Binder Design Against a Dehydratase

The target is 4a-hydroxytetrahydrobiopterin dehydratase from Aliicoccus persicus.

Target sequence: MSVMEQVKKLEDKDWVLKNDDLIVKKFTFENHLDGANFAKKVSVYAEAVIHHPEIRIGYKEVTVGWRTYSEDGLTEKDVAGAKATDRLFKVMF

Starting minibinder sequence: QAVYKLSDAADPGLDFSAAVDDDDDPNDIYYVIVEYDSGLGSRLSRAQATALAKRAFRRFRRRFPHLRSRLAISFDGRIERF

All structures and effects on binding here are a model's predictions, not measurements.

Step 1 changes the binder's glutamine 1 to glutamate, aspartate 23 to glutamate and glutamate 35 to glutamine. Gln1 hydrogen-bonds to target Lys90, Asp23 has no stable contact, and strand residue Glu35 forms a salt bridge with target Lys41. Might this variant be expected to bind more poorly?

Result: Yes, poorer binding is expected, and the start remains the running best. The model cannot place the variant reliably. Neutralizing Glu35 may contribute.

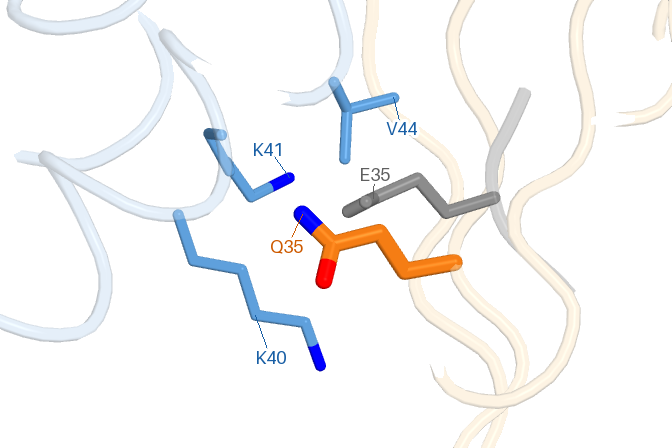
Glutamate 35 to glutamine near target Lys40, Lys41 and Val44, with the old side chain gray, the new orange and target residues blue. Each close-up shows one of several predicted models, with close polar atoms joined by dashes; the text goes by what most predictions agree on, which may be fewer bonds.

Step 2 changes glycine 77 to asparagine, in a loop with no lasting contact, and isoleucine 79 to valine, on a strand against target Glu47 and Ala48. In the model, does this tighten or loosen the complex?

Result: It tightens the modelled complex, and both substitutions carry forward. Asn77 hydrogen-bonds to target Lys40, and Val79 adds target Val44 to its packing. Either could explain the gain.

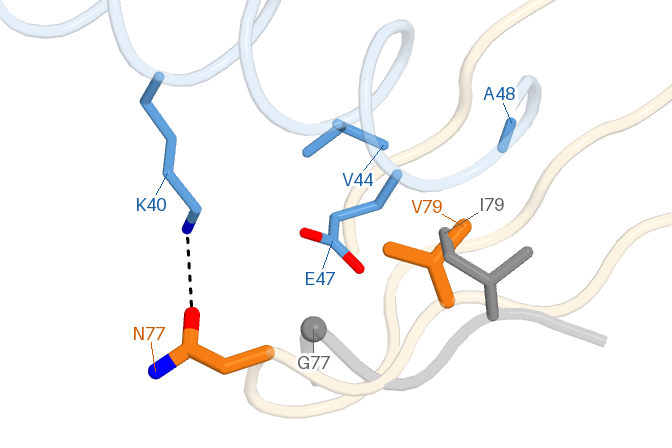
Isoleucine 79 to valine and glycine 77 to asparagine, with target Lys40, Val44, Glu47 and Ala48.

Step 3 changes serine 17 to alanine, tyrosine 31 to tryptophan and arginine 59 to glutamate. Ser17 grazes target Val91, strand residue Tyr31 rests on target Tyr45, Ala48 and Val49, and helical Arg59 has no stable contact. Is an improvement on the running best predicted?

Result: Yes, a large one, and all three are kept. Ala17 packs against target Lys41, while Trp31 keeps the tyrosine's partners, perhaps covering that nonpolar patch more fully. Glu59 makes no lasting contact.

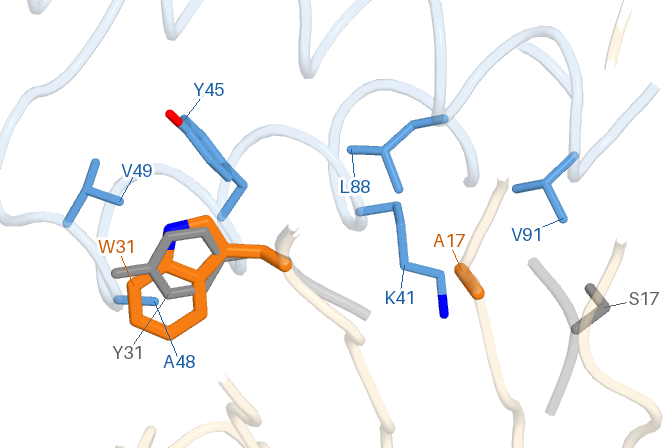
Tyrosine 31 to tryptophan and serine 17 to alanine, with target Lys41, Tyr45, Ala48, Val49 and Val91.

Step 4 changes tyrosine 30 to leucine and glutamate 35 to methionine. Tyr30 packs against and hydrogen-bonds to target Arg87, and Glu35 now bridges target Lys40 and Lys41. Does predicted binding drop?

Result: Yes, sharply. Both replacements still pack, but the hydrogen bond and salt bridges vanish, suggesting that nonpolar bulk alone serves these charged partners poorly.

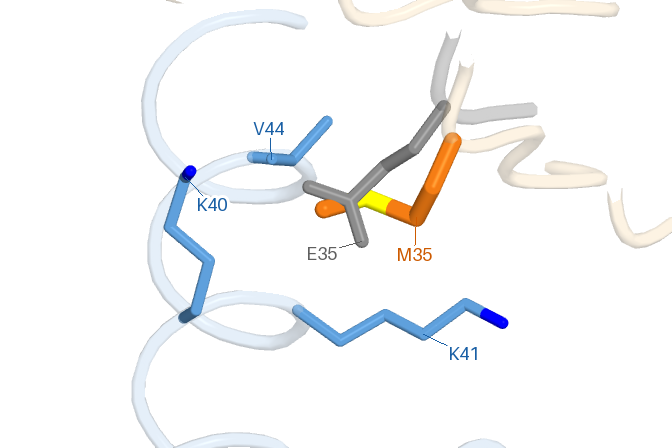
Glutamate 35 to methionine, with target Lys40, Lys41 and Val44.

Step 5 changes glutamate 35 to proline and alanine 72 to tyrosine. Glu35 pairs with target Lys40 and Lys41, and strand residue Ala72 brushes target Ala48. Does this undermine what the running best does well?

Result: Yes, severely in the prediction, which finds no dependable binding arrangement. Proline removes the charge and may distort the strand, while tyrosine may crowd the interface.

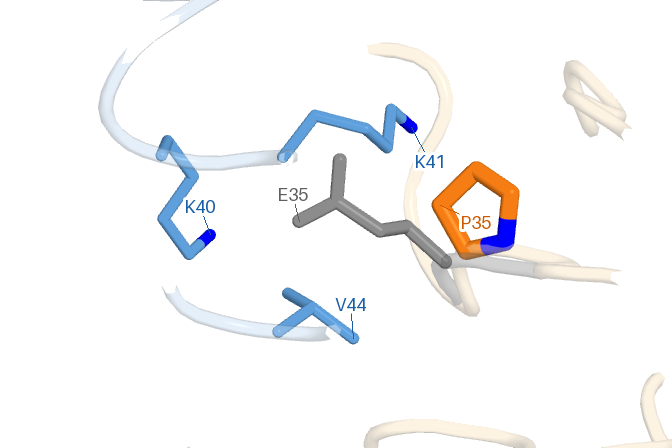
Glutamate 35 to proline, laid onto the earlier design's pose, with target Lys40, Lys41 and Val44.

Step 6 changes isoleucine 29 to valine, at a loop position without steady target contact. Might poorer binding be expected?

Result: Yes, it should bind more poorly. Val29 only grazes target Arg87. The binder's Ala17 leaves target Lys41, and its Asp21 and Asp25 lose salt bridges, although Asp24 gains one. The effect is probably indirect.

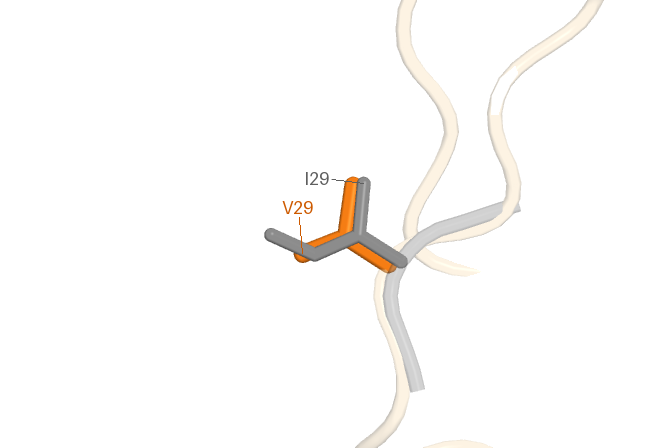
Isoleucine 29 to valine, with no target residue close enough to draw.

Step 7 changes valine 34 to alanine. Val34 lies in the strand carrying Trp31 and Glu35 but has no stable target contact. Does the modelled complex tighten or loosen?

Result: It loosens in the model. Ala34 makes no contact either, and the shifts of step 6 recur. Valine suits strands better and may support this one.

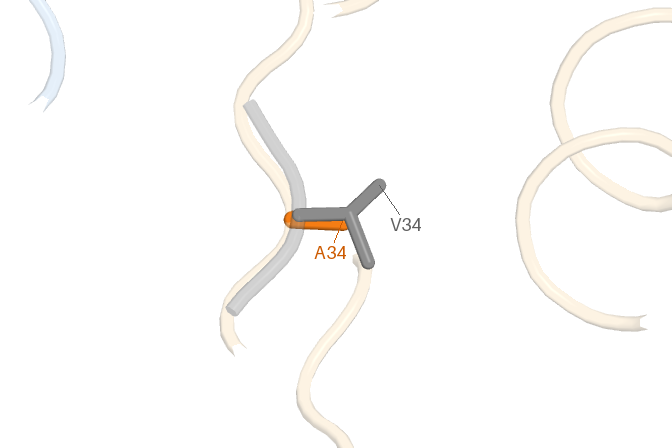
Valine 34 to alanine, with no target residue close enough to draw.

Step 8 changes alanine 17 to glycine, where a strand packs against target Lys41. Is this predicted to improve on the running best?

Result: No, it is a step backward. Gly17 loses that packing and just brushes target Val91. Removing the methyl group probably costs both contact and strand rigidity.

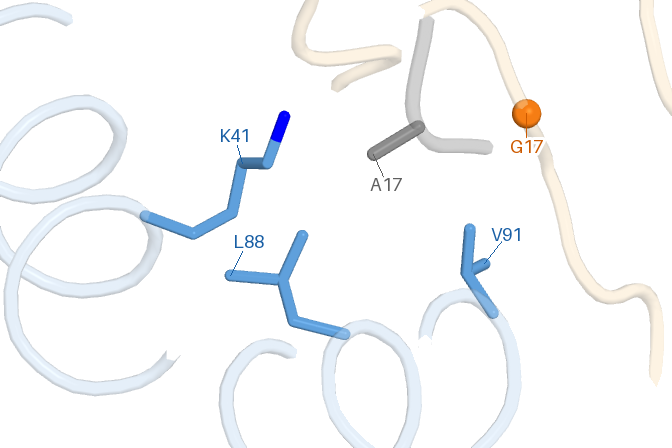
Alanine 17 to glycine, with target Lys41, Leu88 and Val91.

Step 9 changes serine 7 to asparagine, in a loop with no persistent target contact. Does predicted binding drop?

Result: No, it holds about steady, and Ser7 stays. Asn7 also makes no stable contact, so this polar exchange seems to matter little.

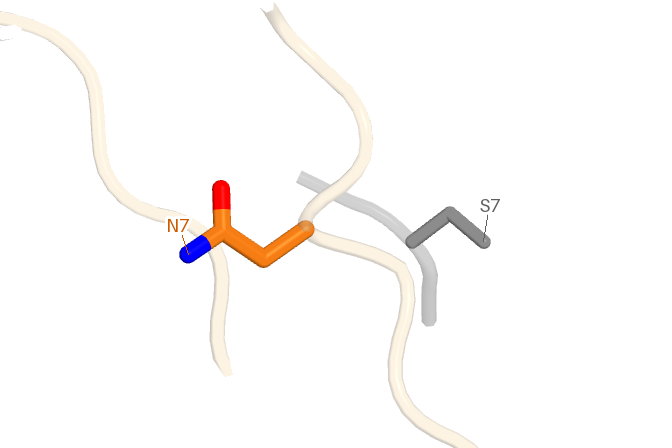
Serine 7 to asparagine, with no target residue close enough to draw.

Step 10 changes aspartate 15 to glutamate, tryptophan 31 to tyrosine and arginine 61 to glutamine. Asp15 bridges target Lys41, Trp31 covers target Tyr45, Ala48 and Val49, and helical Arg61 has no steady contact. Does this undermine the running best?

Result: Yes, predicted binding falls steeply. Glu15 keeps the charge yet scarcely reaches target Lys41, so side-chain geometry may matter. Tyr31 loses target Ala48, and Gln61 gains no contact.

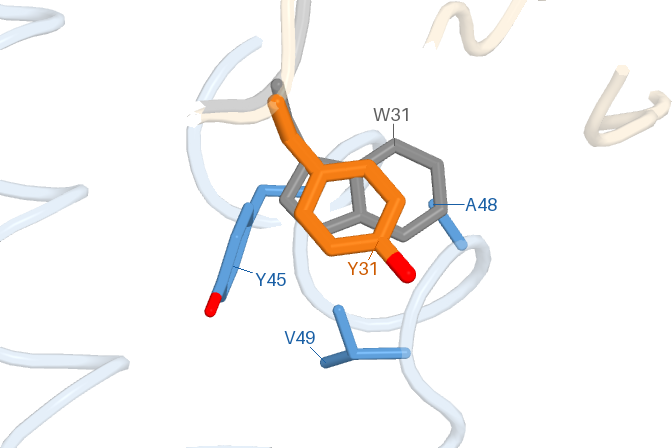
Tryptophan 31 to tyrosine, with target Tyr45, Ala48 and Val49.

Step 11 changes only tryptophan 31 to tyrosine, over target Tyr45, Ala48 and Val49. Might this variant be expected to bind more poorly?

Result: Yes, weaker binding is expected. Tyr31 retains these partners, so tryptophan's advantage probably lies in its broader ring. The decline is smaller than in step 10, implicating the other substitutions there too.

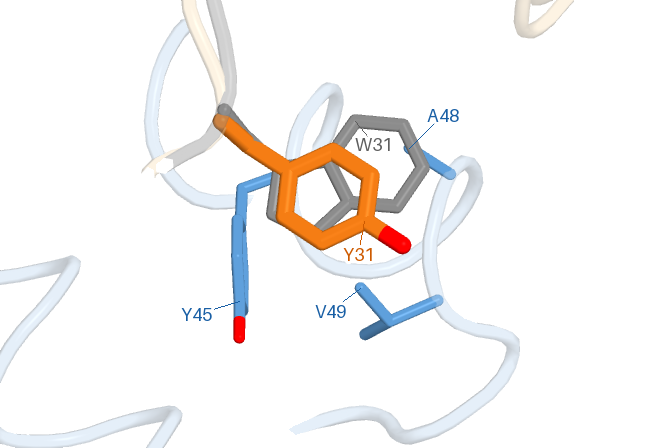
Tryptophan 31 to tyrosine alone, with target Tyr45, Ala48 and Val49.

Step 12 changes glutamine 1 to arginine, lysine 5 to isoleucine and arginine 81 to tyrosine. Gln1 now skims target Lys90, Lys5 rests on target Val91, and Arg81 hydrogen-bonds to the backbone of target Ala48. Does the modelled complex tighten or loosen?

Result: It loosens greatly, leaving no trustworthy predicted placement. Tyrosine may fail to replace the backbone bond, and Arg1 may repel target Lys90, but neither is tested alone.

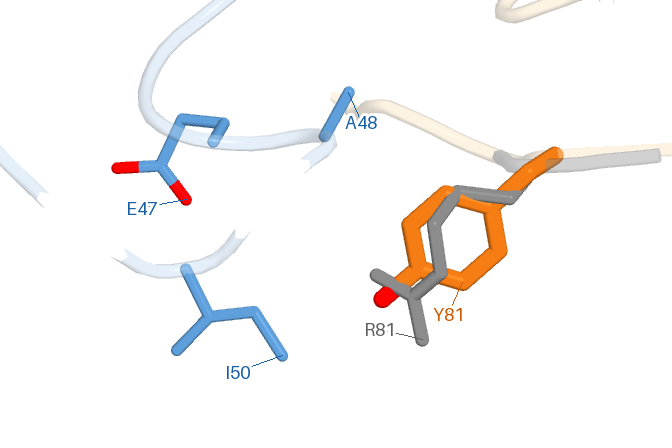
Arginine 81 to tyrosine, with target Glu47, Ala48 and Ile50.

Step 13 changes aspartate 24 to asparagine, tyrosine 30 to histidine and serine 74 to alanine. Loop residue Asp24 has no steady contact, Tyr30 hydrogen-bonds to target Arg87, and Ser74 touches target Val44. Is an improvement predicted?

Result: No, a large setback. His30 and Ala74 still pack and Asn24 stays unpaired, but the bond to target Arg87 disappears, as does Asn77's to target Lys40. As in step 4, losing tyrosine's hydroxyl may contribute.

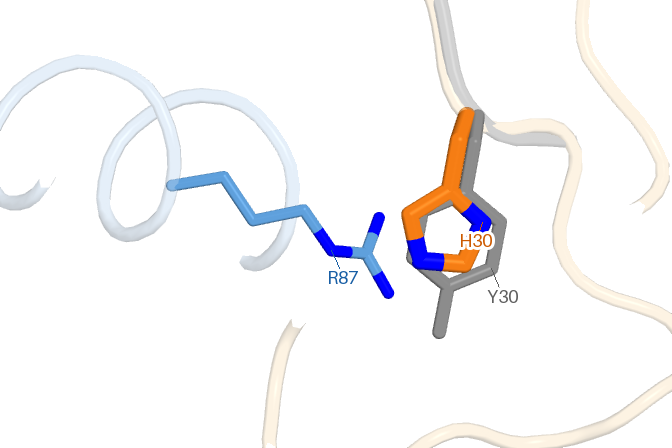
Tyrosine 30 to histidine, with target Arg87.

Step 14 changes glutamine 1 to lysine, aspartate 21 to glutamate and glutamate 35 to leucine. Gln1 skims target Lys90, Asp21 bridges target Arg87, and Glu35 bridges target Lys40 and Lys41. Does predicted binding drop?

Result: Yes, steeply. Lys1 still only skims, Glu21 switches to target Lys90, and Leu35 packs against the lysines without pairing with their charges, again suggesting that position 35 needs an acid.

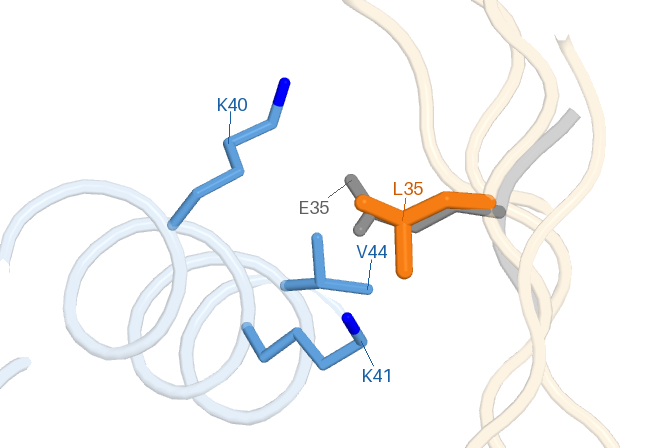
Glutamate 35 to leucine, with target Lys40, Lys41 and Val44.

Step 15 changes alanine 9 to serine, in a loop lacking stable target contact. Does this undermine the running best?

Result: No, predicted binding improves, and Ser9 carries forward. It makes no steady contact either, so the contacts leave this gain unexplained.

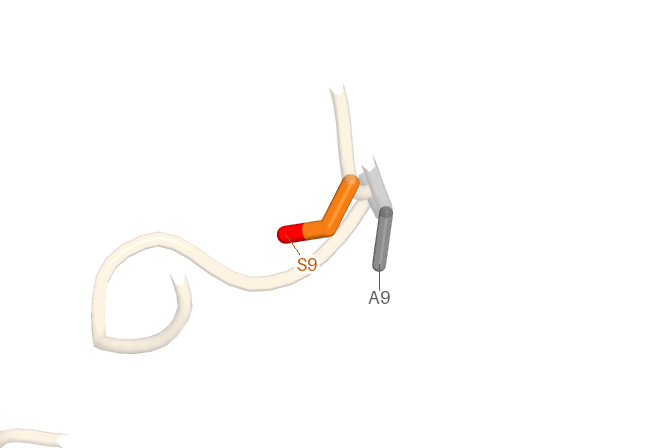
Alanine 9 to serine, with no target residue close enough to draw.

Step 16 changes glutamine 1 to methionine, alanine 18 to leucine and aspartate 23 to asparagine. Gln1 and Ala18 graze target Lys90 and Val91 respectively, and Asp23 now bridges target Lys13. Might poorer binding be expected?

Result: Yes, much poorer binding is expected. Met1 and Leu18 still only graze, Asn23 loses the salt bridge, and the binder's Tyr30 loses its hydrogen bond. Those polar losses are plausible causes.

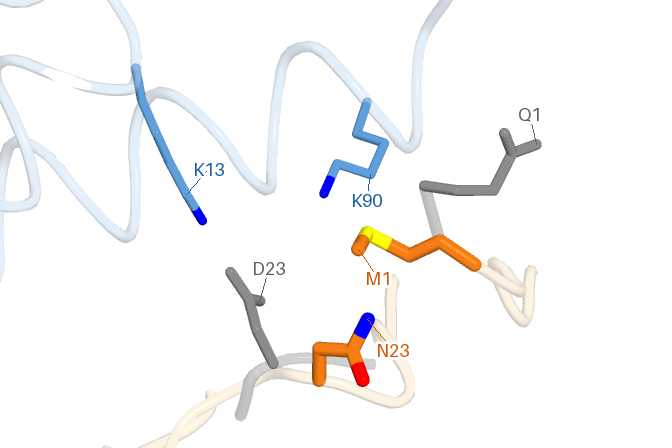
Glutamine 1 to methionine and aspartate 23 to asparagine, with target Lys13 and Lys90.

Step 17 changes aspartate 15 to threonine, at the salt bridge with target Lys41. Does the modelled complex tighten or loosen?

Result: It loosens in the model. Thr15 hydrogen-bonds to the same lysine, apparently a weaker substitute for charge pairing.

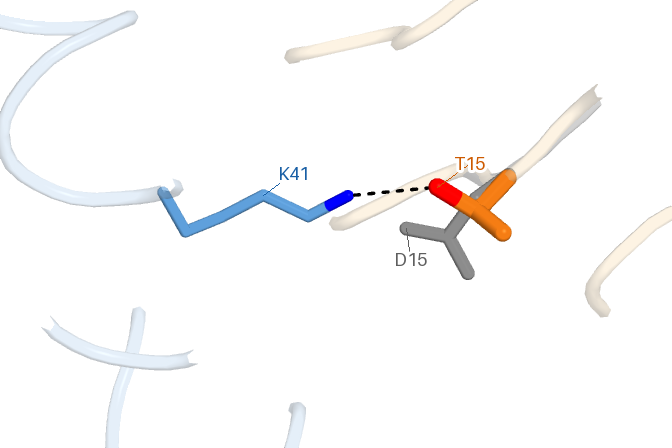
Aspartate 15 to threonine, with target Lys41.

The overall best comes from step 15 and combines Ser9, Ala17, Trp31, Glu59, Asn77 and Val79. Its interface is confidently modelled, and it is predicted to bind far better than the start.

Final sequence: QAVYKLSDSADPGLDFAAAVDDDDDPNDIYWVIVEYDSGLGSRLSRAQATALAKRAFREFRRRFPHLRSRLAISFDNRVERF

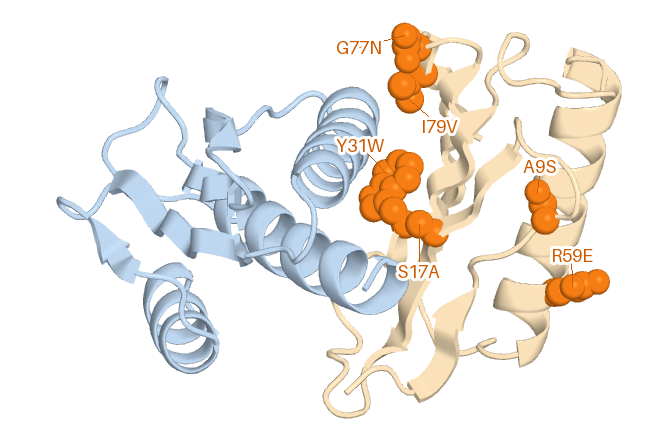
The final complex, with the target pale blue, the binder pale orange and side chains differing from the start as orange spheres.

The predictions favor a binder that covers the target's nonpolar helical patch and meets the surrounding positive charges with acids. For the patch around target Val44, Tyr45, Ala48 and Val49, they favor tryptophan at binder position 31, accompanied by Ile33 and Val79. At target Lys40 and Lys41, they favor the binder's Asp15, Ala17 and Glu35, although Glu35 is never changed alone. The binder's Asp21, Asp23, Asp25 and Asp28 pair with target Lys90, Lys13, Lys83 and Arg87, while its Tyr30, Asn77 and Arg81 supply hydrogen bonds.

The predictions argue against neutralizing paired acids, assuming glutamate can replace aspartate, shrinking Trp31 or Ala17, or trimming Ile29 and Val34, which appear to support the interface indirectly.